# Fitting a minibinder to a site of mixed polarity

The site on this target, a bifunctional adenosylcobalamin biosynthesis protein from an unclassified Oleiphilus, posed a problem of mixed chemistry. Nonpolar patches lay beside lysines, arginines and exposed backbone, so an 81-residue minibinder had to cover greasy surface without stranding polar groups. Nothing here was measured: all structures and outcomes came from computational prediction.

Target sequence: MKHLILGGVKSGKSRYAENSARTLSDKVAVVVTAEPLDEEMKARIARHIADRSAHWQTKEAPIDLAAALKQLDRDPSVEVVIVDCLTLWITNLLVKPKVSDRLAHYVAEFEKELKHFTKPLLLVSNETNMGIMPVDALSRRFCDETGRLHQRLAAAVDRVDLIVAGLPVSVKP

Starting binder: GELDRVRVRITYDLDDDDDSSPADAFFLFQLARLIARGNGVDLDPSSLSIDDDGNAVFRFEVPRFARAELEALPDVRFEEE

Each round mutated the parent sequence, the best design so far. Mutated residues belong to the binder, and the residues they touch belong to the target. Mutations came in threes, so explanations are inferences.

## Round 1: Asp24, Phe26, Leu48

Asp24, paired with target Lys13 and the Lys10 backbone, went to Leu. Phe26, among Ala34, Pro36, Met41, Ile45 and Leu88, went to Tyr, as did Leu48, against Met41. In this variant, predicted binding was weaker than in the parent sequence.

Tyr26 hydrogen-bonded to Asn92 but left Pro36, Met41 and Ile45, while Tyr48 added Leu37 and Asp38. Leu24 kept only Val9, and its lost polar bonds probably contributed.

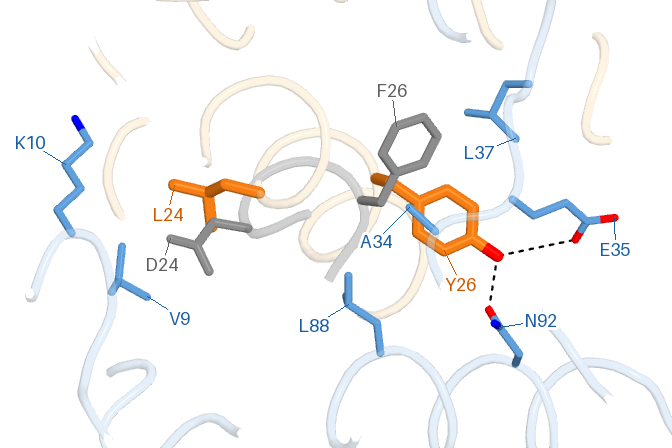
Phe26 to Tyr and Asp24 to Leu near target Val9, Lys10 and Asn92, with old side chains gray, new ones orange and target residues blue. Here and below, any dashes link polar atoms that lie close in one sampled model; some don't hold up in repeat predictions, and the text doesn't count them.

## Round 2: Ser20, Ala23, Gly54

In the first helix, Ser20 went to Gly and Ala23 to Ile; on the third strand, Gly54 went to Ser. The old residues only grazed the target, Ala23 near Asp84 and Leu88. The predicted result was an improvement in binding, and all three were carried forward.

Ile23 packed against Asp84 and Cys85, plausibly filling space that alanine had left empty. Gly20 and Ser54 made no firm contact.

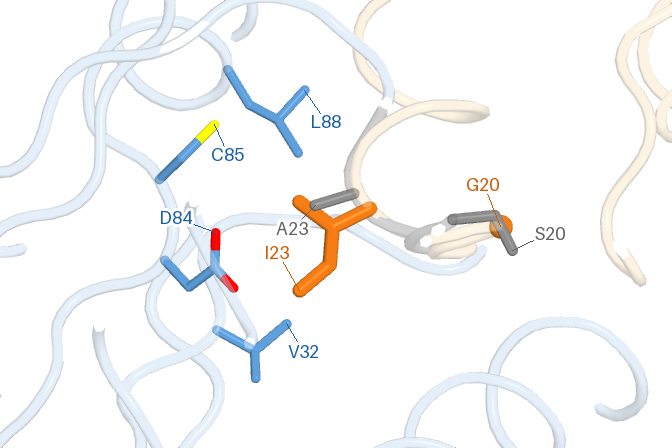
Ala23 to Ile and Ser20 to Gly, with target Asp84, Cys85 and Leu88.

## Round 3: Asp19, Gln30, Arg37

Asp19, salt-bridged to target Arg52, went to Tyr. Gln30, hydrogen-bonded to Asn92, went to Thr, and Arg37, bonded to the Leu94 and Val95 backbone, went to Tyr. Once these were introduced, the modelled interaction weakened sharply.

Tyr19 lay against Lys10, Ser11, Gly12 and Gly166, Thr30 against Thr91 and Val95, and Tyr37 against Leu138. Each had traded polar bonds for packing, apparently a poor exchange overall.

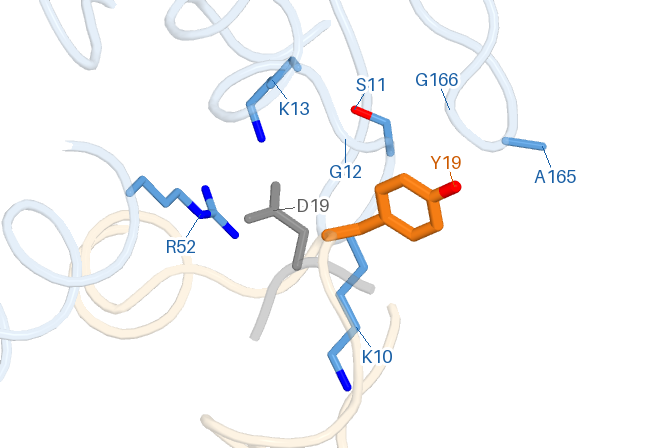
Asp19 to Tyr, with target Lys10, Ser11, Gly12 and Arg52.

## Round 4: Pro22, Gln30, Leu48

Pro22, against target Ile45 and His48, went to Leu. Gln30, on Leu88, Thr91 and Asn92, went to Asn, and Leu48, on Leu37 and Met41, went to Phe. This variant was predicted to bind more strongly and became the parent sequence.

The shorter amide of Asn30 hydrogen-bonded to both Thr91 and Asn92, suggesting a better fit. Leu22 lay against Arg44 and Ile45 and may also have steadied the helix. Phe48 kept the same partners.

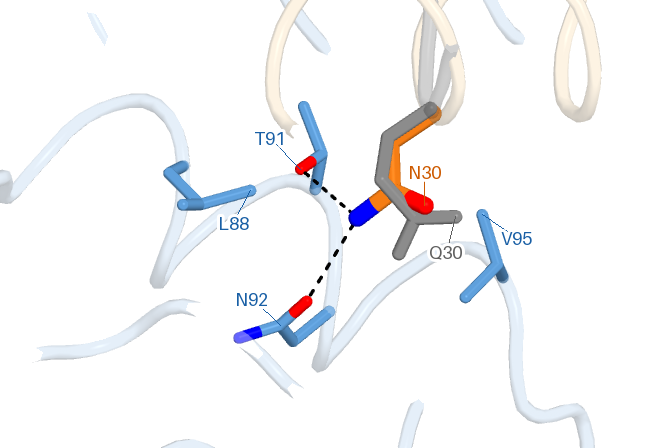
Gln30 to Asn, with target Thr91, Asn92 and Val95.

## Round 5: Asp17, Phe27, Pro45

Loop residues Asp17, backbone-bonded to target Arg15, and Pro45, touching Leu37, went to Pro and His, respectively. Phe27, in a pocket lined by Val9, Thr87, Leu88, Thr91, Asn126, Thr128 and Phe142, went to Ile. With these mutations, the computed result was a loss of binding.

Ile27 reached only Cys85, Thr87 and Leu88, and both loop positions lost their contacts. Shallower pocket filling and looser loops may have combined.

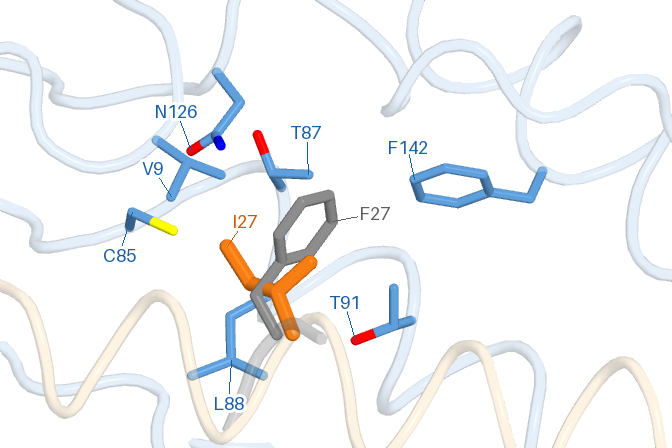
Phe27 to Ile, with target Thr87, Leu88 and Phe142.

## Round 6: Ile23, Phe27, Leu28

Ile23, on target Asp84 and Cys85, went to Val; the pocket residue Phe27 went to Leu; and Leu28, on Val9, went to Ser. Once these were in place, the predicted interaction weakened.

Val23 touched Cys85 and Leu88, Leu27 retained only Thr87, Leu88 and Asn126, and Ser28 lost contact. Shrinking three side chains together probably removed too much nonpolar packing.

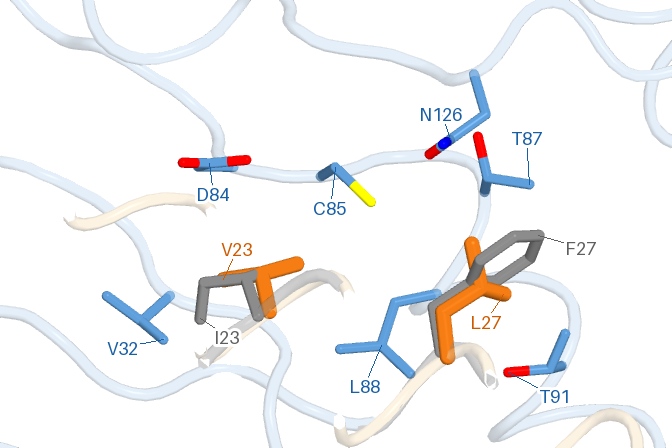
Phe27 to Leu and Ile23 to Val, with target Cys85, Thr87, Leu88 and Asn126.

## Round 7: Tyr12, Leu22, Glu71

Tyr12, on target Val9 and Lys10, went to Pro. Leu22, on Arg44 and Ile45, went back to Pro, and Glu71, off the interface, went to Gln. In this variant, expected binding was far weaker than in the parent sequence.

Pro12 and Gln71 made no lasting contact, and Pro22 touched only His48. Earlier parents had tolerated Pro22, so suspicion fell more on Pro12, which removed a ring and could distort the first strand.

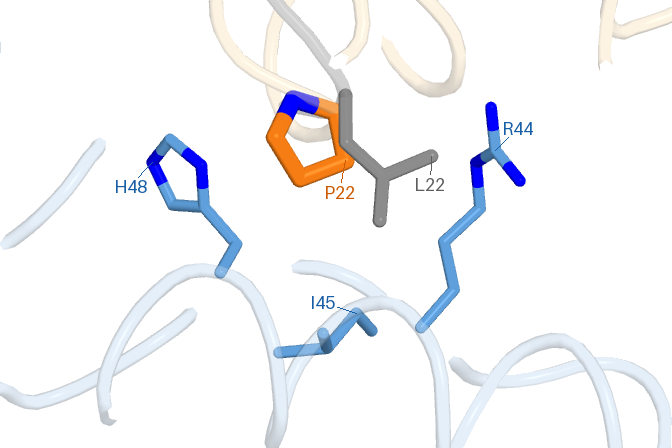
Leu22 to Pro, with target Arg44, Ile45 and His48.

## Round 8: Asp19, Leu28, Leu31

Asp19, paired with target Arg52 but close to the like-charged Glu18, went to Gln. Leu28, on Val9, went to Arg, and Leu31, on Phe142, went to Ala. The modelled result was a loss of binding.

Gln19 touched Arg52 without a salt bridge, Arg28 put a charged residue against Val9, and Ala31 fell short of Phe142. Relieving the repulsion apparently did not offset these costs.

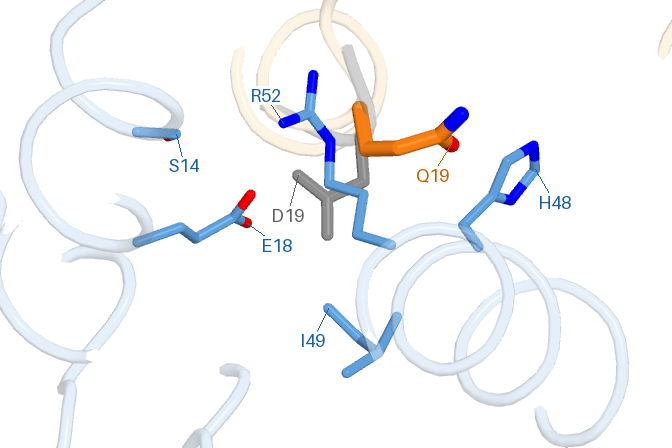
Asp19 to Gln, with target Glu18, His48 and Arg52.

## Round 9: Ile23, Arg33, Phe48

Ile23, on target Asp84 and Cys85, went to Gln. Arg33, on Val95, went to Asp, and Phe48, on Leu37 and Met41, went back to Leu. Once these were made, the computed interaction weakened.

Gln23 touched Ala34 and Leu88 and hydrogen-bonded to the Asp84 backbone, while Asp33 and Leu48 kept their partners. Burying an amide may have cost more than its bond repaid. Binder Arg37 also lost its bond to Leu94.

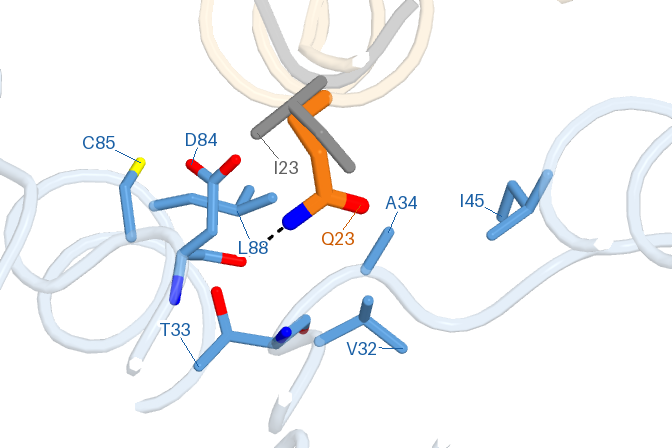
Ile23 to Gln, with target Ala34, Asp84 and Leu88.

## Round 10: Asp24, Phe26, Ile35

Asp24, bonded to target Lys10 and Lys13, went to Tyr. Phe26, on Ala34, Met41, Ile45 and Leu88, went to Trp, and Ile35, skimming Asp136 and Ser139, went to Gln. This variant was predicted to bind much more weakly.

Tyr24 kept only Val9, Trp26 exchanged Ile45 for Glu35, and Gln35 stayed marginal. As in round 1, binder Tyr12 left Val9 and Lys10, suggesting that Asp24 helped hold this edge together.

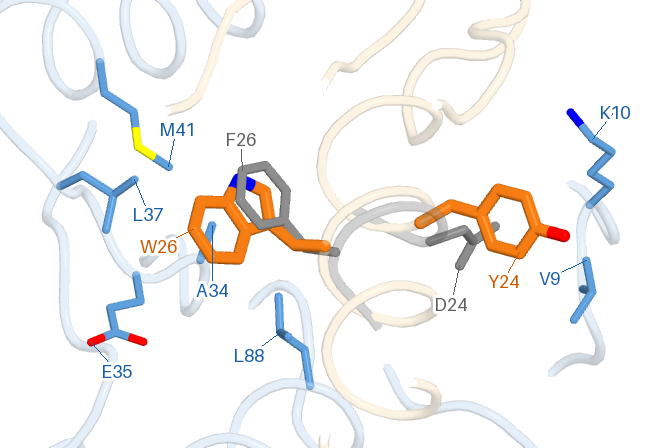
Phe26 to Trp and Asp24 to Tyr, with target Val9, Lys10, Glu35 and Met41.

## Round 11: Leu34, Gly38, Ile50

Leu34, on target Leu94, Val95 and Leu138, went to Trp. Gly38, just reaching Asp136 and Leu138, went to Phe, and Ile50, on Arg44, went to Glu. The expected result was a large loss of binding.

Yet Trp34 hydrogen-bonded to the Leu138 backbone, Phe38 packed against Asp136 and Leu138, and Glu50 paired with Arg44. These gains did not explain the outcome. Crowding was possible, since binder Asn30, Arg37 and Glu69 all lost packing.

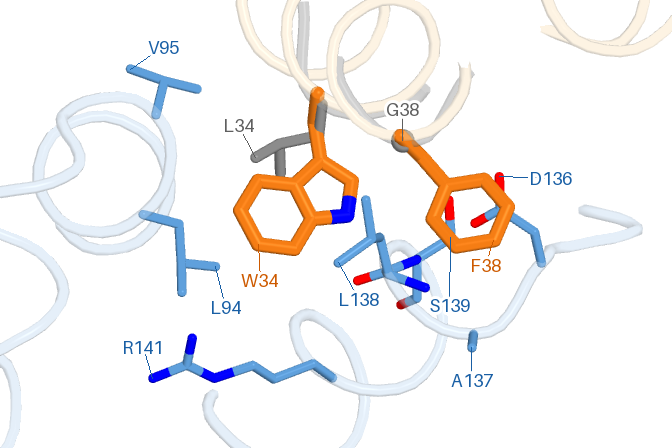
Leu34 to Trp and Gly38 to Phe, with target Leu94, Val95, Asp136 and Leu138.

## Round 12: Phe26, Glu69, Asp75

Phe26, on target Ala34, Met41, Ile45 and Leu88, went to Leu. Glu69, bonded to the Val135 and Asp136 backbone, went to Val, and Asp75, on Val9 and Lys10, went to Tyr. Once these were introduced, the predicted interaction weakened.

Leu26 retained only Met41 and Leu88, Val69 and Tyr75 lost contact, and binder Tyr12 again lost its hold. The cost was probably shared.

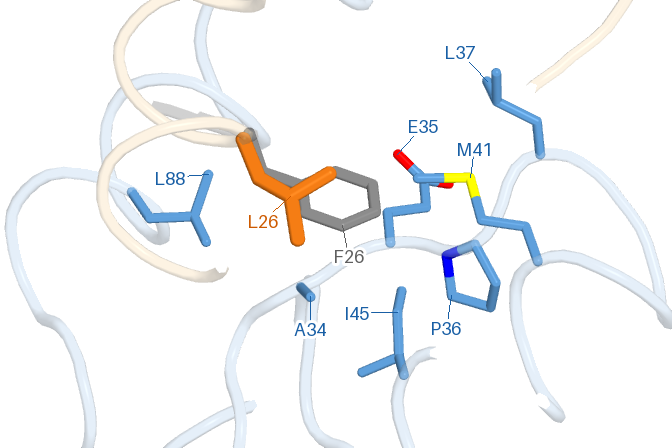
Phe26 to Leu, with target Ala34, Met41, Ile45 and Leu88.

## Round 13: Phe26, Asn30, Asp75

Phe26, in its nonpolar patch, went to Glu. Asn30, bonded to target Thr91 and Asn92, went back to Gln, and Asp75, on Val9 and Lys10, went to Tyr. In this variant, modelled binding was far weaker.

Glu26 hydrogen-bonded to the Glu35 backbone but placed a charge against Met41 and Leu88, likely an expensive burial. Gln30 lost the Thr91 bond, and Tyr75 touched only Val9.

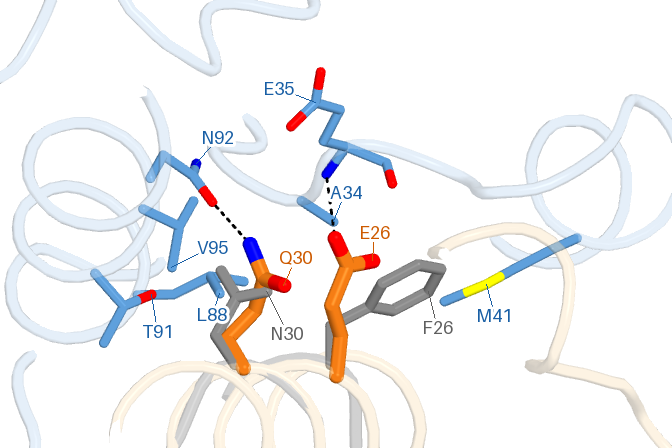
Phe26 to Glu and Asn30 to Gln, with target Glu35, Met41, Thr91 and Asn92.

## Round 14: Phe26, Leu34, Phe48

Phe26 and Phe48, which both touched target Met41, went to Leu and Ile, respectively. Leu34, on Leu94, Val95 and Leu138, went to Asn. The computed result was a loss of binding.

Ile48 kept its partners, but Leu26 held only Ala34 and Leu88, and Asn34 hardly reached the target. Two nonpolar patches were probably left poorly covered.

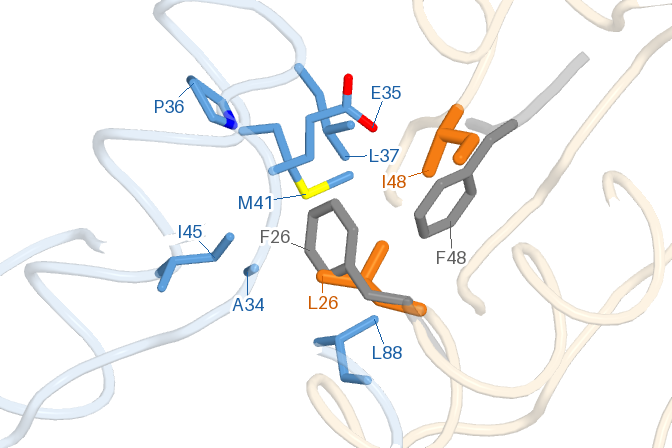
Phe26 to Leu and Phe48 to Ile, with target Ala34, Leu37, Met41 and Leu88.

## Round 15: Tyr12, Gly20, Phe26

Tyr12, on target Val9 and Lys10, went to Ile. Gly20, brushing Ser14, went to Ala, and Phe26, on Ala34, Met41, Ile45 and Leu88, went to Pro. Once these were made, the expected interaction weakened greatly.

Ile12 lost contact, Ala20 changed little, and Pro26 gave up Met41 and Ile45. A proline this far into the helix could also have disrupted its backbone hydrogen bonds.

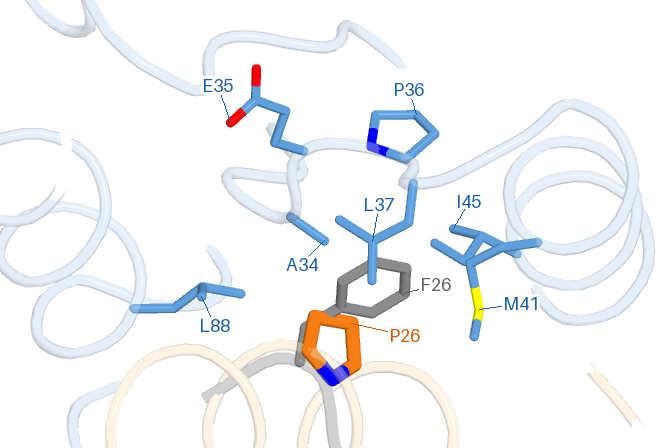
Phe26 to Pro, with target Ala34, Met41, Ile45 and Leu88.

## Round 16: Tyr12, Asp13, Asp19

Tyr12, on target Val9 and Lys10, went to Phe. Asp13, backbone-bonded to Lys10, went to Pro, and Asp19, near Glu18, His48 and Arg52, went to Phe. This variant was predicted to bind more strongly and became the parent sequence.

Phe12 and Pro13 preserved the old contacts. Phe19 settled among Val32, Ile45, His48 and Ile49, plausibly replacing conflicting charge interactions with nonpolar burial. Tyr19 in round 3 had lain elsewhere, so a ring alone did not ensure this fit.

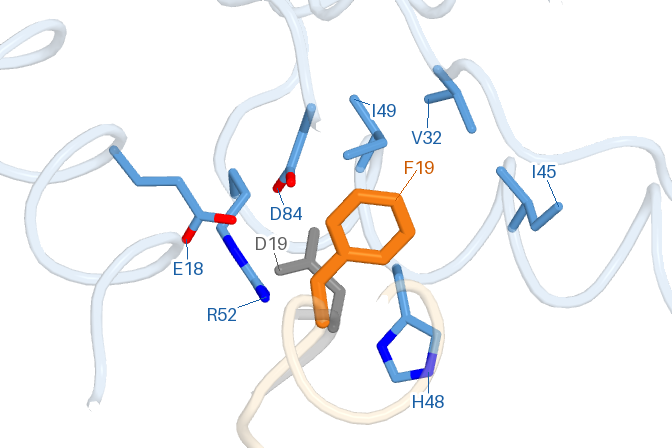
Asp19 to Phe, with target Val32, Ile45, His48 and Ile49.

## Round 17: Ser21, Phe27, Glu69

Ser21, grazing target Lys10, went to Asp, and the pocket residue Phe27 went to Leu. Glu69, on Val135 and near the like-charged Asp136, went to Gln. The predicted result was little change in binding, and the parent sequence stayed.

Leu27 lost Thr91, Thr128 and Phe142, but Asp21 salt-bridged to Lys10 and Gln69 hydrogen-bonded to Asp136. Polar gains may have balanced the lost packing.

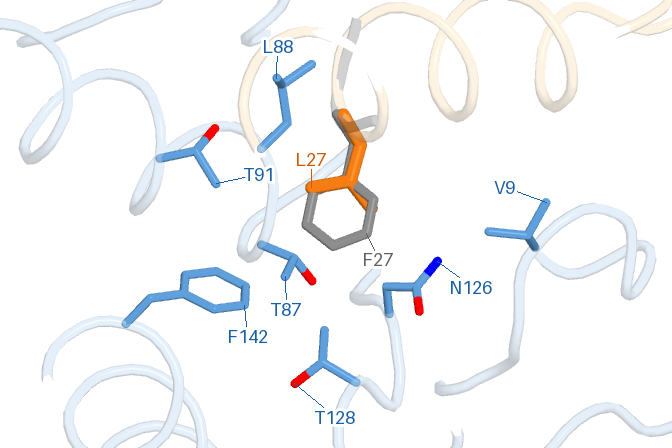
Phe27 to Leu, with target Thr87, Leu88, Asn126 and Phe142.

## Round 18: Ser21, Phe27, Val62

Ser21, near target Lys10, again went to Asp, and Phe27, in its pocket, to Leu. Val62, on the third strand and off the interface, went to Ala. Once these were introduced, the modelled interaction weakened sharply.

Asp21 and Leu27 made the same contacts as in round 17, and Ala62 made none. The difference therefore pointed to Ala62, perhaps loosening the binder's fold, or to the absence of Gln69.

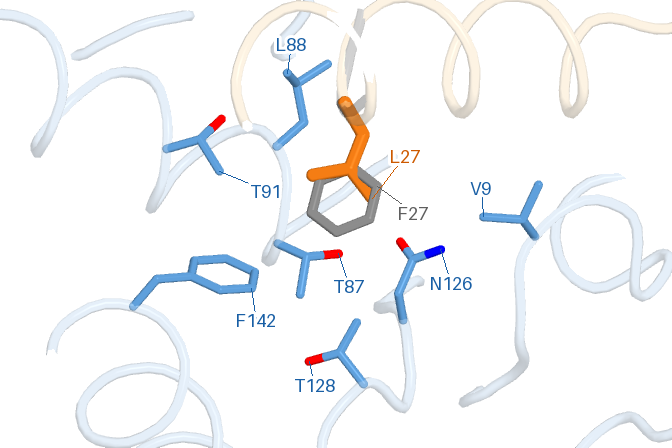
Phe27 to Leu, with target Thr87, Leu88, Thr91 and Asn126.

## What the predictions favored

The best design came from round 16 and carried the mutations of rounds 2 and 4 as well. It was predicted to bind far better than the starting binder, with a confidently modelled interface.

Final binder: GELDRVRVRITFPLDDDDFGSLIDAFFLFNLARLIARGNGVDLDPSSFSIDDDSNAVFRFEVPRFARAELEALPDVRFEEE

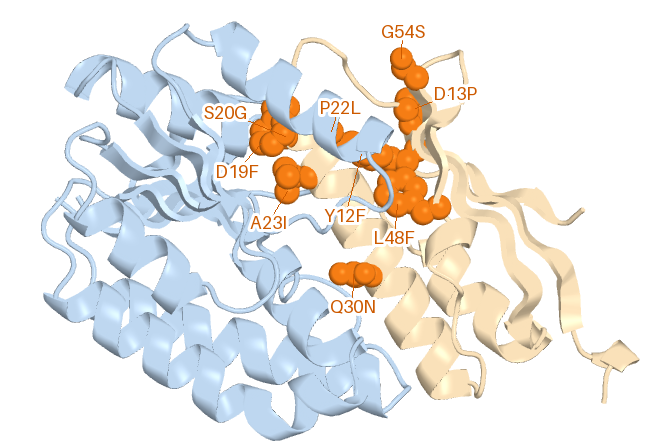
The whole final complex, with the target pale blue, the binder pale orange and side chains that differ from the start as orange spheres.

The binder's first helix carried most of the interface. There the predictions favored Phe19 against target Val32 and Ile49, Ile23 against Cys85, and Phe26 against Met41 and Ile45. Phe27 filled the pocket reaching target Phe142, although leucine was tolerated alongside Asp21 and Gln69. Leucines at 28, 31 and 34 covered target Val9, Phe142 and Leu138, respectively. Outside the helix, the favored designs had rings at binder positions 12 and 48.

Polar side chains were favored where they met specific target partners: Asp24 with Lys13 and the Lys10 backbone, Asn30 with Thr91 and Asn92, and Arg37 with the Val95 backbone.

Every variant that replaced binder Phe26 or Asp24 was predicted to bind more weakly, though neither was changed alone. The predictions also argued against polar residues on the nonpolar patches, added bulk at both 34 and 38, and proline at 12 or 26. New hydrogen bonds and salt bridges often failed to rescue a design that had lost packing elsewhere.